The target was an HPr domain-containing protein from an unclassified Geomicrobium.

Target sequence (residues cited without a prefix): MREAQIITIQLDENQTIFELSHCLSRYKSEVFVKKRVGGALYDVNLKSVLGLINLQLKNDDVVTVYAVGHDSREAVEAAVDFLS

Starting antibody Fv (heavy chain H: and light chain L:, each numbered sequentially): VH: EVQLQESGPSLVKPSQTLSLTCSVTGDYSFILKKSWIRKFPGNKLEYMGYIKYTGYTYYHPSLKSRISITRDTSKNQYYLQLNSVTTEDTATYYCASNQTTVWGAGTTVTVSS VL: DIVLTQSPATLSVTPGDSVSLSCRASQSIDEVLHWYQQKSHESPRLLIKYASQLQSGIPSRFSGSGSGTDFTLSINSVETEDFGMYFCQQSFRRPYTFGGGTKLEIK

Predicted structure:
């Protein structure tokens, strides 16, 4: 199963990318974010702390969040809730 | 399927505090942001703010000094408190979940002497 | 604040007509524009997310388009159950804002 949503990033100052990775560990689906930076397309696993650091998500970025797996709907909903 | 129902007083006097409850039922997969939106007479909608599953809150700047959004996760209830109300706070109040995909039925609150 | 201006304020049509409702943003909001329907005595219902993503359970006669500042909700062959209020809403930047609405009414 694959689910995807396009969102605008709205992180509060007390949220961290480590919290996101930890929150998503409860889902079996792989969860990703796609973002274009300067012409480069980044497609990063949200459960990967290193990938998240390299992506440098900023508020007001427009990204696609998607997941692949049997709990993909729940996983996307959780990621979107965190990121927007 | 998630369902939301607002409750609280239908009449509040000026300068008092408006307190509303959003009761949420449905499957666990609905633990998402809960938002409060109001619709004024004349069909103007205002997004008042939200509370995230993690407990973080956001408030509309014009309301920030007098709004509070809180929750009791054990009861699956979400609360709106609006202090120092005036007649301009007369509106239908809605709670919503899943990025305003699902809305409660709404509760109409009149602020009048 | 990002202002959303909806036009026309009222649109009177006969069932079977095809219609377009406009929402214009005061600054670019990319595709982060959502459309809601509100019928008399009901709560709002989400029709379209992100300018063009039709929601589950919404009839295919509804469609959305646009990017940047100009957005359109289209209803192909209006049915009697479609009459009511339509609102656009942006979630590109906080505070999130709604348009003033378009009333779709029977001619």
């Amino acid at each position: 199963m694959r689910e995807a949503q396009i969102i605008t990033i709205q992180l509060d100052e007390n949220q961290t990318i480590f919290e996101l990775s930890h929150c998503l560990s409860r889902y079996k689906s792989e969860v990703f974010v796609k973002k274009r930076v300067g012409g480069a397309l980044y497609d990063v696993n949200l459960k990967s702390v290193l990938g998240l650091i390299n992506l440098q998500l900023k508020n007001d970025d427009v990204v696609t969040v998607y997941a692949v797996g049997h709990d993909s709907r729940e996983a996307v909903e959780a990621a979107v809730d965190f990121l927007s | 399927e998630v369902q939301l129902q607002e409750s609280g007083p239908s009449l509040v006097k000026p300068s008092q505090t408006l307190s509303l409850t959003c009761s949420v039922t449905g499957d666990y997969s609905f633990i998402l942001k809960k938002s409060w939106i109001r619709k004024f007479p004349g069909n103007k909608l205002e997004y008042m703010g939200y509370i995230k599953y993690t407990g973080y809150t956001y408030y509309h700047p014009s309301l920030k000094s007098r709004i509070s959004i809180t929750r009791d996760t054990s009861k699956n209830q979400y609360y709106l408190q609006l202090n120092s109300v005036t007649t301009e706070d007369t509106a239908t109040y809605y709670c919503a979940s899943n990025q305003t995909t699902v809305w409660g039925a709404g509760t109409t609150v009149t602020v009048s002497s | 604040d990002i202002v959303l201006t909806q036009s026309p304020a009222t649109l009177s049509v006969t069932p079977g007509d095809s219609v377009s409702l406009s929402c214009r943003a005061s600054q670019s909001i990319d595709e982060v524009l959502h459309w809601y329907q509100q019928k008399s005595h009901e709560s709002p219902r989400l029709l379209i997310k992100y300018a063009s993503q039709l929601q589950s359970g919404i009839p295919s006669r509804f469609s959305g388009s646009g990017s940047g500042t100009d957005f359109t909700l289209s209803i192909n062959s209006v049915e009697t159950e479609d009459f009511g209020m339509y609102f656009c809403q942006q979630s590109f930047r906080r505070p999130y804002t709604f348009g003033g609405g378009t009333k779709l009414e029977i001619k």

All structures and changes in binding described here were predictions, not measurements.

Once threonine was introduced in place of L:Arg94 in CDR-L3, the predicted interaction was essentially unaltered. Neither antibody could be placed reliably on the target, so contacts offered no explanation. The starting design was kept.

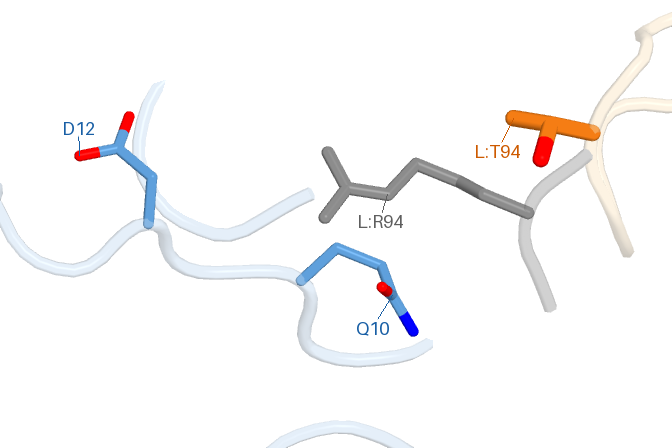
Threonine (orange) in place of L:Arg94 (gray), with target Gln10 and Asp12 (blue). Here and below, any dashes link polar atoms that lie close in one sampled model; some don't hold up in repeat predictions, and the text doesn't count them.

Asparagine in place of L:Ser91, also in CDR-L3, was predicted to make a better binder and was carried forward. The asparagine made no persistent contact with the target, so its effect may have been indirect, perhaps through the shape of the loop.

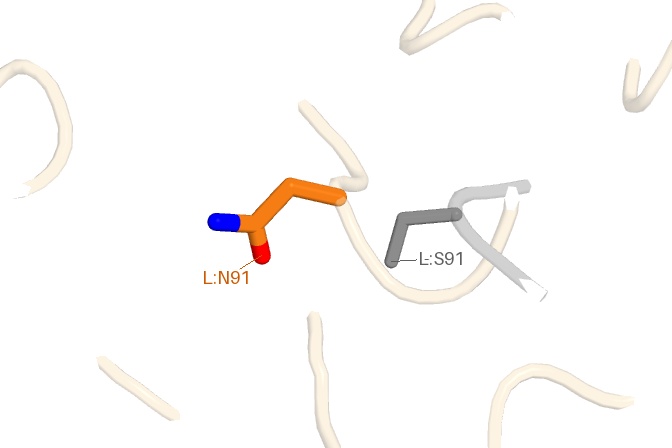
Asparagine in place of L:Ser91, with no target residue near enough to be drawn.

The design with phenylalanine in place of both H:Leu32 (CDR-H1) and H:Tyr53 (CDR-H2) gained greatly in predicted affinity and became the best design so far. The leucine had rested against Asp81, whereas the larger ring also reached Glu77 and Ala78 in the same helix. At H:53, removing the hydroxyl cost a hydrogen bond to Glu19, but the ring now met Cys23 as well as Phe82, a nonpolar patch likely to suit phenylalanine. Asp12 also gained a hydrogen bond from H:Tyr50 and a salt bridge from H:Lys52. Neither replacement was tested alone.

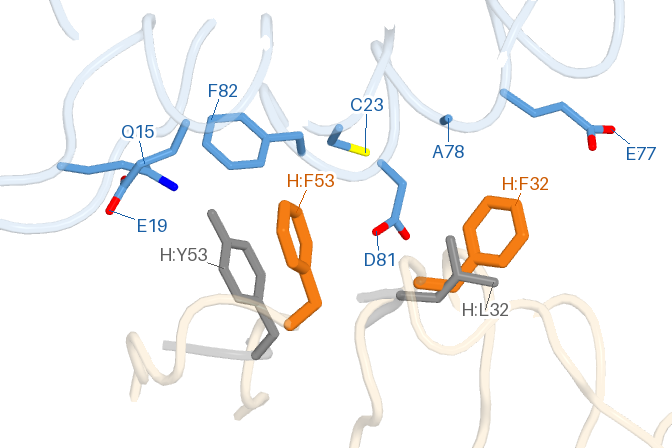
Phenylalanine in place of H:Tyr53 and H:Leu32, with target Glu19, Cys23, Glu77, Ala78, Asp81 and Phe82.

Applied to the best design so far, arginine in place of H:Tyr56 (CDR-H2) and leucine in place of L:Arg93 (CDR-L3) strongly disfavored predicted binding and were dropped. H:Arg56 formed a salt bridge with Glu19 but gave up much of the tyrosine's packing, including that against Asp12. L:Leu93 only grazed the target and could not reproduce the arginine's salt bridge with Asp60. Either loss may have outweighed the new charge pair.

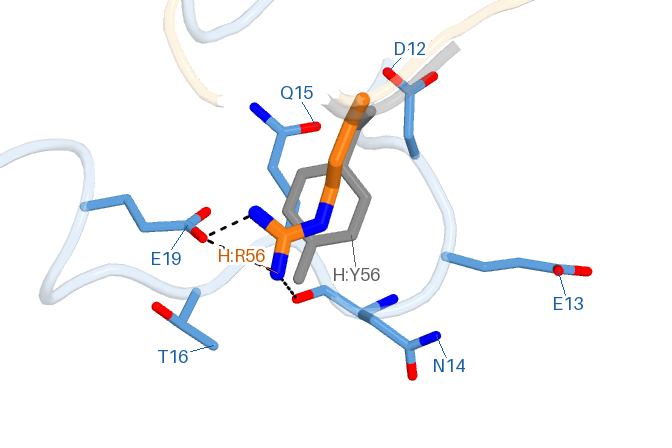
Arginine in place of H:Tyr56, with target Asp12, Asn14, Gln15 and Glu19.

Compared with the best design so far, serine in place of H:Tyr56 with asparagine in place of L:Asp30 (CDR-L1) gave stronger predicted binding, and both were retained. The serine traded the tyrosine's broad contact with Asp12, Asn14, Gln15 and Glu19 for a close, hydrogen-bonded contact with Asp12. A small hydroxyl group plausibly suited this loop carboxylate. L:30 skimmed Ile6 and Val62 both before and after, although removing its charge could also have contributed.

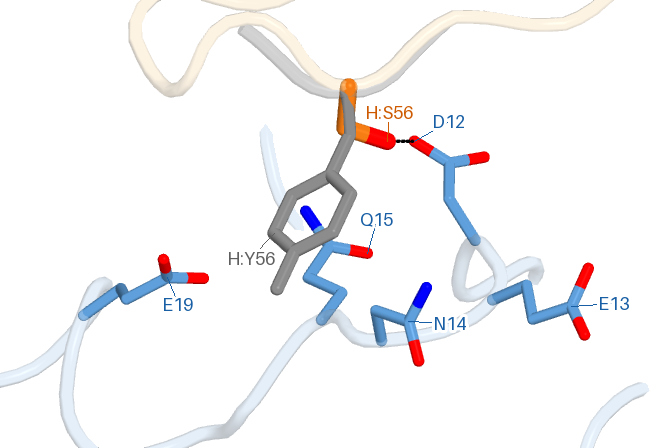
Serine in place of H:Tyr56, with target Asp12, Asn14, Gln15 and Glu19.

Once histidine was introduced in place of H:Phe32 and leucine in place of L:Arg94, the modelled interaction weakened, and neither was kept. The histidine stayed against Glu77 and added a hydrogen bond to Asp81. The leucine still touched Gln10 but lacked the arginine's hydrogen bonds to Gln10 and the Leu11 backbone, and its salt bridge with Asp12. Stripping polar contacts from this target loop seemed the likelier cause.

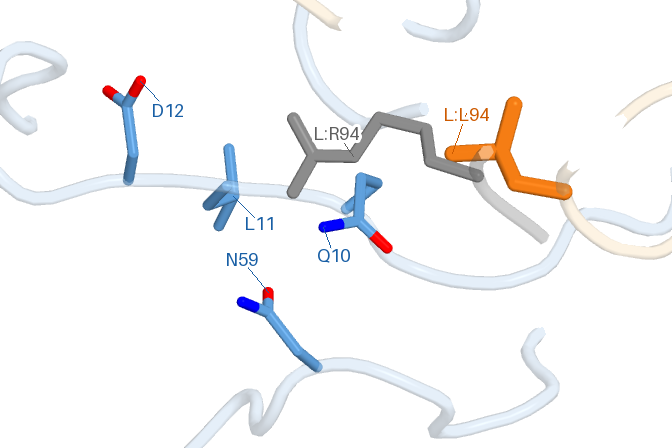
Leucine in place of L:Arg94, with target Gln10, Leu11 and Asp12.

Tryptophan in place of H:Phe30 with histidine in place of H:Phe32, both in CDR-H1, was predicted to make a much worse binder, leaving the best design so far unchanged. Neither ring at H:30 engaged the target consistently. The histidine this time merely brushed Ala78 and Asp81, where phenylalanine had lain against Glu77 and Asp81. Hydrogen bonds from H:Lys33 to the Asp81 backbone and from L:Glu31 to Gln5 also disappeared.

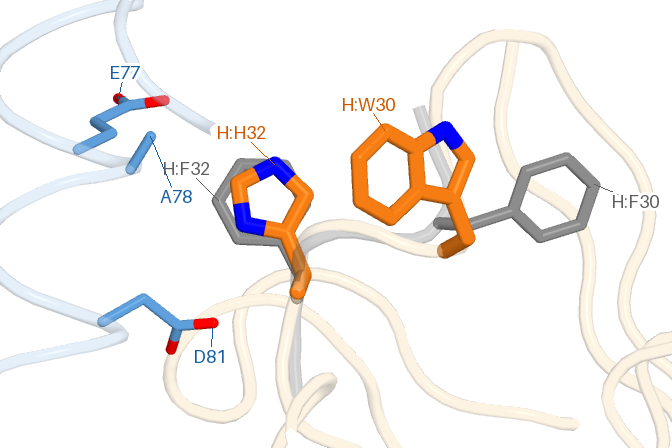
Histidine in place of H:Phe32 and tryptophan in place of H:Phe30, with target Glu77, Ala78 and Asp81.

The design combining tryptophan in place of H:Phe30, histidine in place of H:Phe32 and leucine in place of L:Phe92 (CDR-L3) gained predicted affinity, and all three were carried forward. L:Leu92 preserved the backbone hydrogen bond to Thr8 but settled against Ile7 instead of Thr8 and Val62. H:Trp30 now reached His22, H:His32 met Glu77 and hydrogen-bonded to Asp81, and H:Tyr28 lay against Arg26. Only the leucine distinguished this design from the preceding one, so it accounted for the reversal in this background. The smaller side chain may have let the antibody seat itself so that CDR-H1 could engage the target helices.

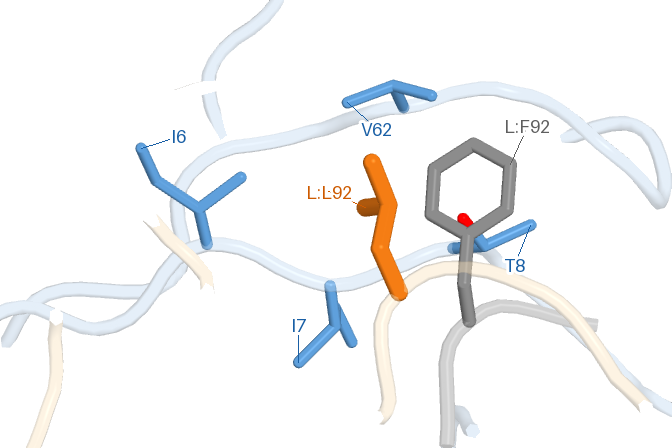
Leucine in place of L:Phe92, with target Ile6, Ile7, Thr8 and Val62.

Applied together, threonine in place of H:Lys52 and lysine in place of H:Ser56 (CDR-H2), with glutamine in place of L:Glu31 (CDR-L1), strongly disfavored computed binding and were discarded. H:Lys52 had hydrogen-bonded to Gln15 and the backbones of Gln10 and Phe82, which the short threonine apparently could not reach. H:Lys56 touched Asn14 without the serine's bond to Asp12, and L:Gln31 lost contact with Ile6. The antibody also shifted on the target, and no single replacement could be blamed.

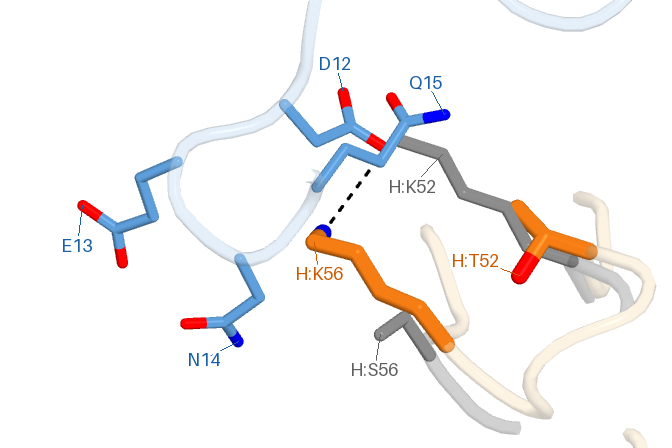
Lysine in place of H:Ser56 and threonine in place of H:Lys52, with target Asp12, Asn14 and Gln15 and the earlier binder overlaid on the new pose.

Relative to the best design so far, asparagine in place of H:Ser56 gave much weaker predicted binding and was not adopted. It kept the hydrogen bond to Asp12 and added another to Asn14, so local contacts did not explain the result. However, H:Phe53 parted from Glu19, H:Thr54 from Gln15 and H:Trp30 from His22, suggesting that the larger side chain was accommodated at the expense of packing elsewhere.

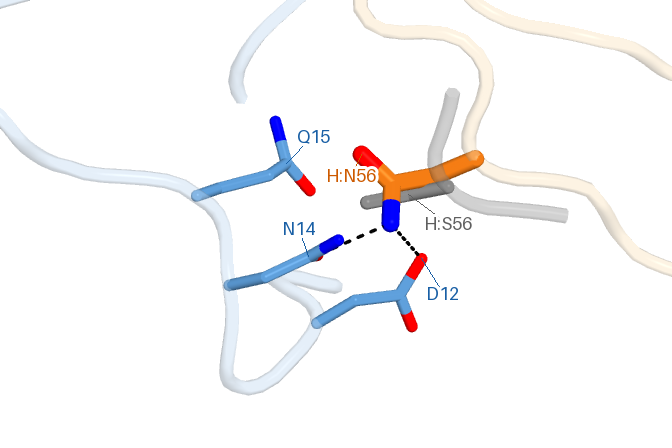
Asparagine in place of H:Ser56, with target Asp12, Asn14 and Gln15.

Once tyrosine was introduced in place of H:Trp30 along with asparagine in place of H:Ser56, the predicted interaction weakened sharply, and both were set aside. The asparagine again bonded to Asp12 and Asn14, while the tyrosine did not maintain the larger indole's contact with His22. Because asparagine alone had already been very unfavorable, the tyrosine's own effect remained unclear.

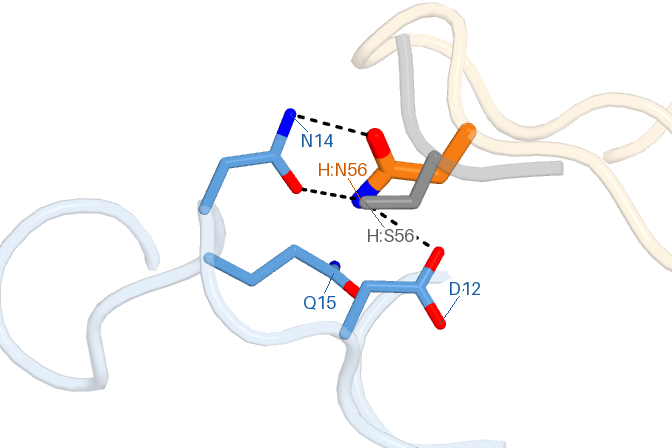
Asparagine in place of H:Ser56, shown beside target Asp12, Asn14 and Gln15.

Isoleucine in place of L:Glu31 was predicted to make a far poorer binder, so glutamate was retained. The glutamate had leaned against Ile6 in a target strand, but isoleucine, although hydrophobic, found no lasting contact. Heavy-chain contacts with Glu19, His22 and Arg26 were lost too, so the branched side chain may have disturbed the overall seating.

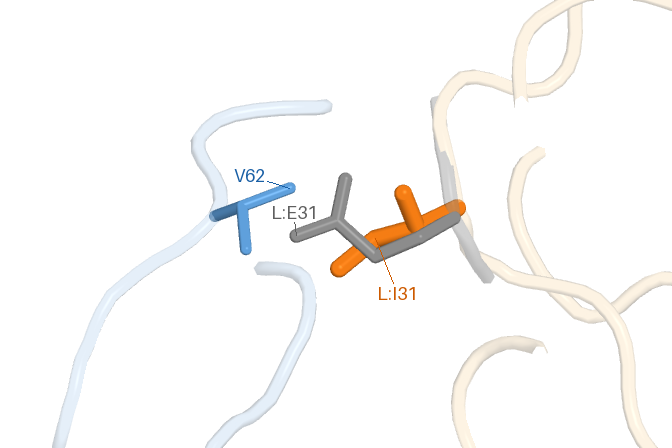
Isoleucine in place of L:Glu31, with target Val62 and the earlier binder overlaid on the new pose.

The design with phenylalanine in place of H:Tyr28 (CDR-H1) and arginine in place of L:Tyr50 (CDR-L2) lost much predicted affinity and was dropped. H:Phe28 only glanced off Arg26, against which the tyrosine had rested. L:Tyr50 had covered Gln5 and Ile6 and hydrogen-bonded to both. The arginine still touched Gln5 but bonded instead to the Ala4 backbone, and its flexible chain may have fitted this strand less well than a flat ring.

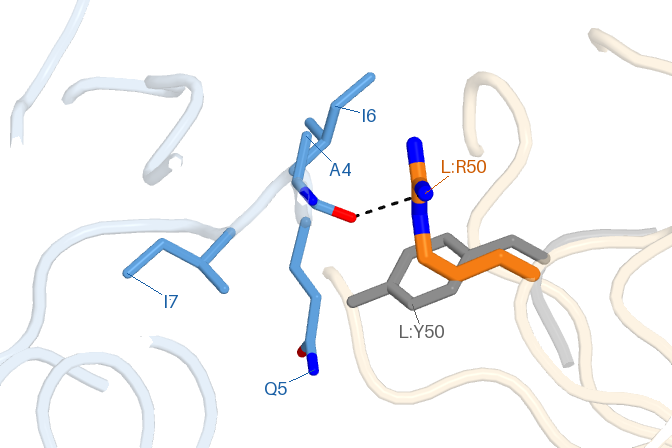
Arginine in place of L:Tyr50, with target Ala4, Gln5, Ile6 and Ile7.

Applied to the best design so far, lysine in place of both H:Asn98 (CDR-H3) and L:Glu31 strongly disfavored modelled binding, and neither was kept. The asparagine had sat against Glu77 and hydrogen-bonded to it. Despite its complementary charge, H:Lys98 made only marginal contact with Glu77 and Asp81, and L:Lys31 lost the contact with Ile6. Nearby acidic residues were thus not enough to produce a salt bridge.

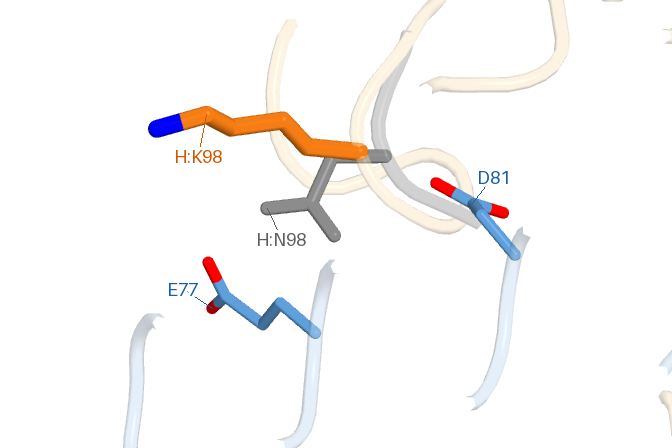
Lysine in place of H:Asn98, with target Glu77 and Asp81.

Phenylalanine in place of H:Trp30 with leucine in place of H:His32, restoring the starting residues, was predicted to make a much worse binder and was not pursued. The phenylalanine did not hold His22. The leucine lay against Asp81 but could not hydrogen-bond through its side chain, and it no longer met Glu77. Both losses plausibly loosened CDR-H1 from the helices.

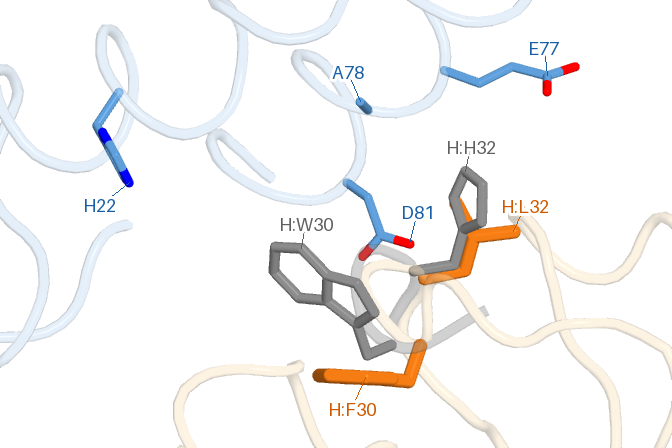
Leucine in place of H:His32 and phenylalanine in place of H:Trp30, with target His22, Glu77, Ala78 and Asp81.

The design with methionine in place of H:Lys33 (CDR-H1) lost a great deal of predicted affinity, so lysine stayed. Methionine, of similar length, preserved the packing and backbone hydrogen bond with Asp81 but not the hydrogen bonds to Ser84. This pointed to a role for the lysine's charged amino group at the target's last residue.

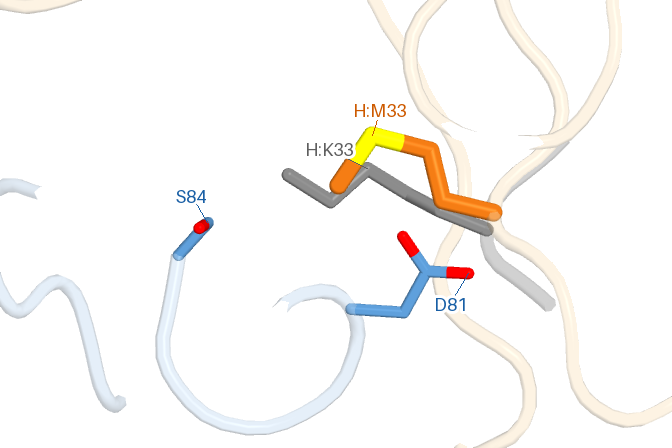
Methionine in place of H:Lys33, with target Asp81 and Ser84.

Compared with the best design so far, isoleucine in place of L:Tyr50 with phenylalanine in place of L:Leu92 gave far weaker predicted binding, and both were discarded. The isoleucine scarcely reached Gln5 and Ile6 and lacked the tyrosine's hydrogen bonds. The phenylalanine kept the backbone bond to Thr8 but met Val62 instead of Ile7. H:Trp30 again left His22, consistent with the earlier link between L:92 and CDR-H1, although that contact was also lost in designs that kept the leucine.

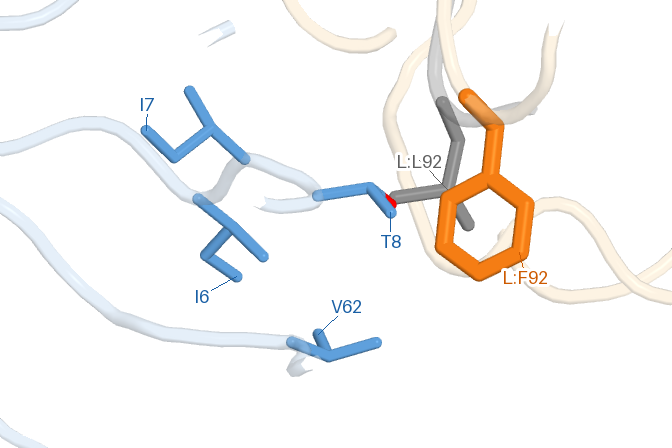
Phenylalanine in place of L:Leu92, with target Ile6, Ile7, Thr8 and Val62.

The best design overall carried H:Trp30, H:His32, H:Phe53, H:Ser56, L:Asn30, L:Asn91 and L:Leu92. It was predicted to bind far better than the starting antibody, with a confidently modelled interface.

Final sequence: VH: EVQLQESGPSLVKPSQTLSLTCSVTGDYSWIHKKSWIRKFPGNKLEYMGYIKFTGSTYYHPSLKSRISITRDTSKNQYYLQLNSVTTEDTATYYCASNQTTVWGAGTTVTVSS VL: DIVLTQSPATLSVTPGDSVSLSCRASQSINEVLHWYQQKSHESPRLLIKYASQLQSGIPSRFSGSGSGTDFTLSINSVETEDFGMYFCQQNLRRPYTFGGGTKLEIK

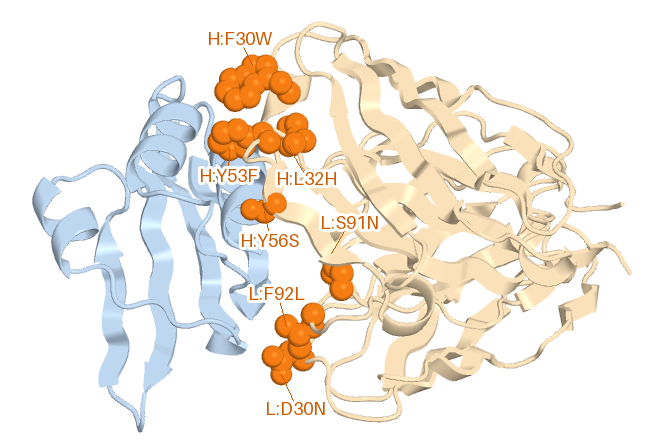
The final complex, with the target pale blue, the binder pale orange and the side chains that differ from the start as orange spheres.

Along the target helices, the predictions favored aromatic and hydrogen-bonding side chains on the heavy chain. H:Tyr28 lay against Arg26, H:Trp30 against His22, and H:Phe53 against Glu19, Cys23 and Phe82, while H:His32, H:Lys33, H:Asn98 and H:Gln99 served as polar partners for Glu77, Asp81 and Ser84. Near the loop from Gln10 to Gln15, they favored long basic residues at H:52 and L:94 and a small serine at H:56. Along the strand from Gln5 to Thr8, they favored tyrosine at L:50, glutamate at L:31 and leucine at L:92, without which the CDR-H1 tryptophan and histidine pair was unfavorable. Asparagine at L:91 helped without a lasting contact. Many of these preferences rested on combined replacements or on contacts alone. The clearest choices to avoid, each predicted to be costly on its own, were methionine at H:33, isoleucine at L:31 and asparagine at H:56, where an added hydrogen bond came with lost packing elsewhere.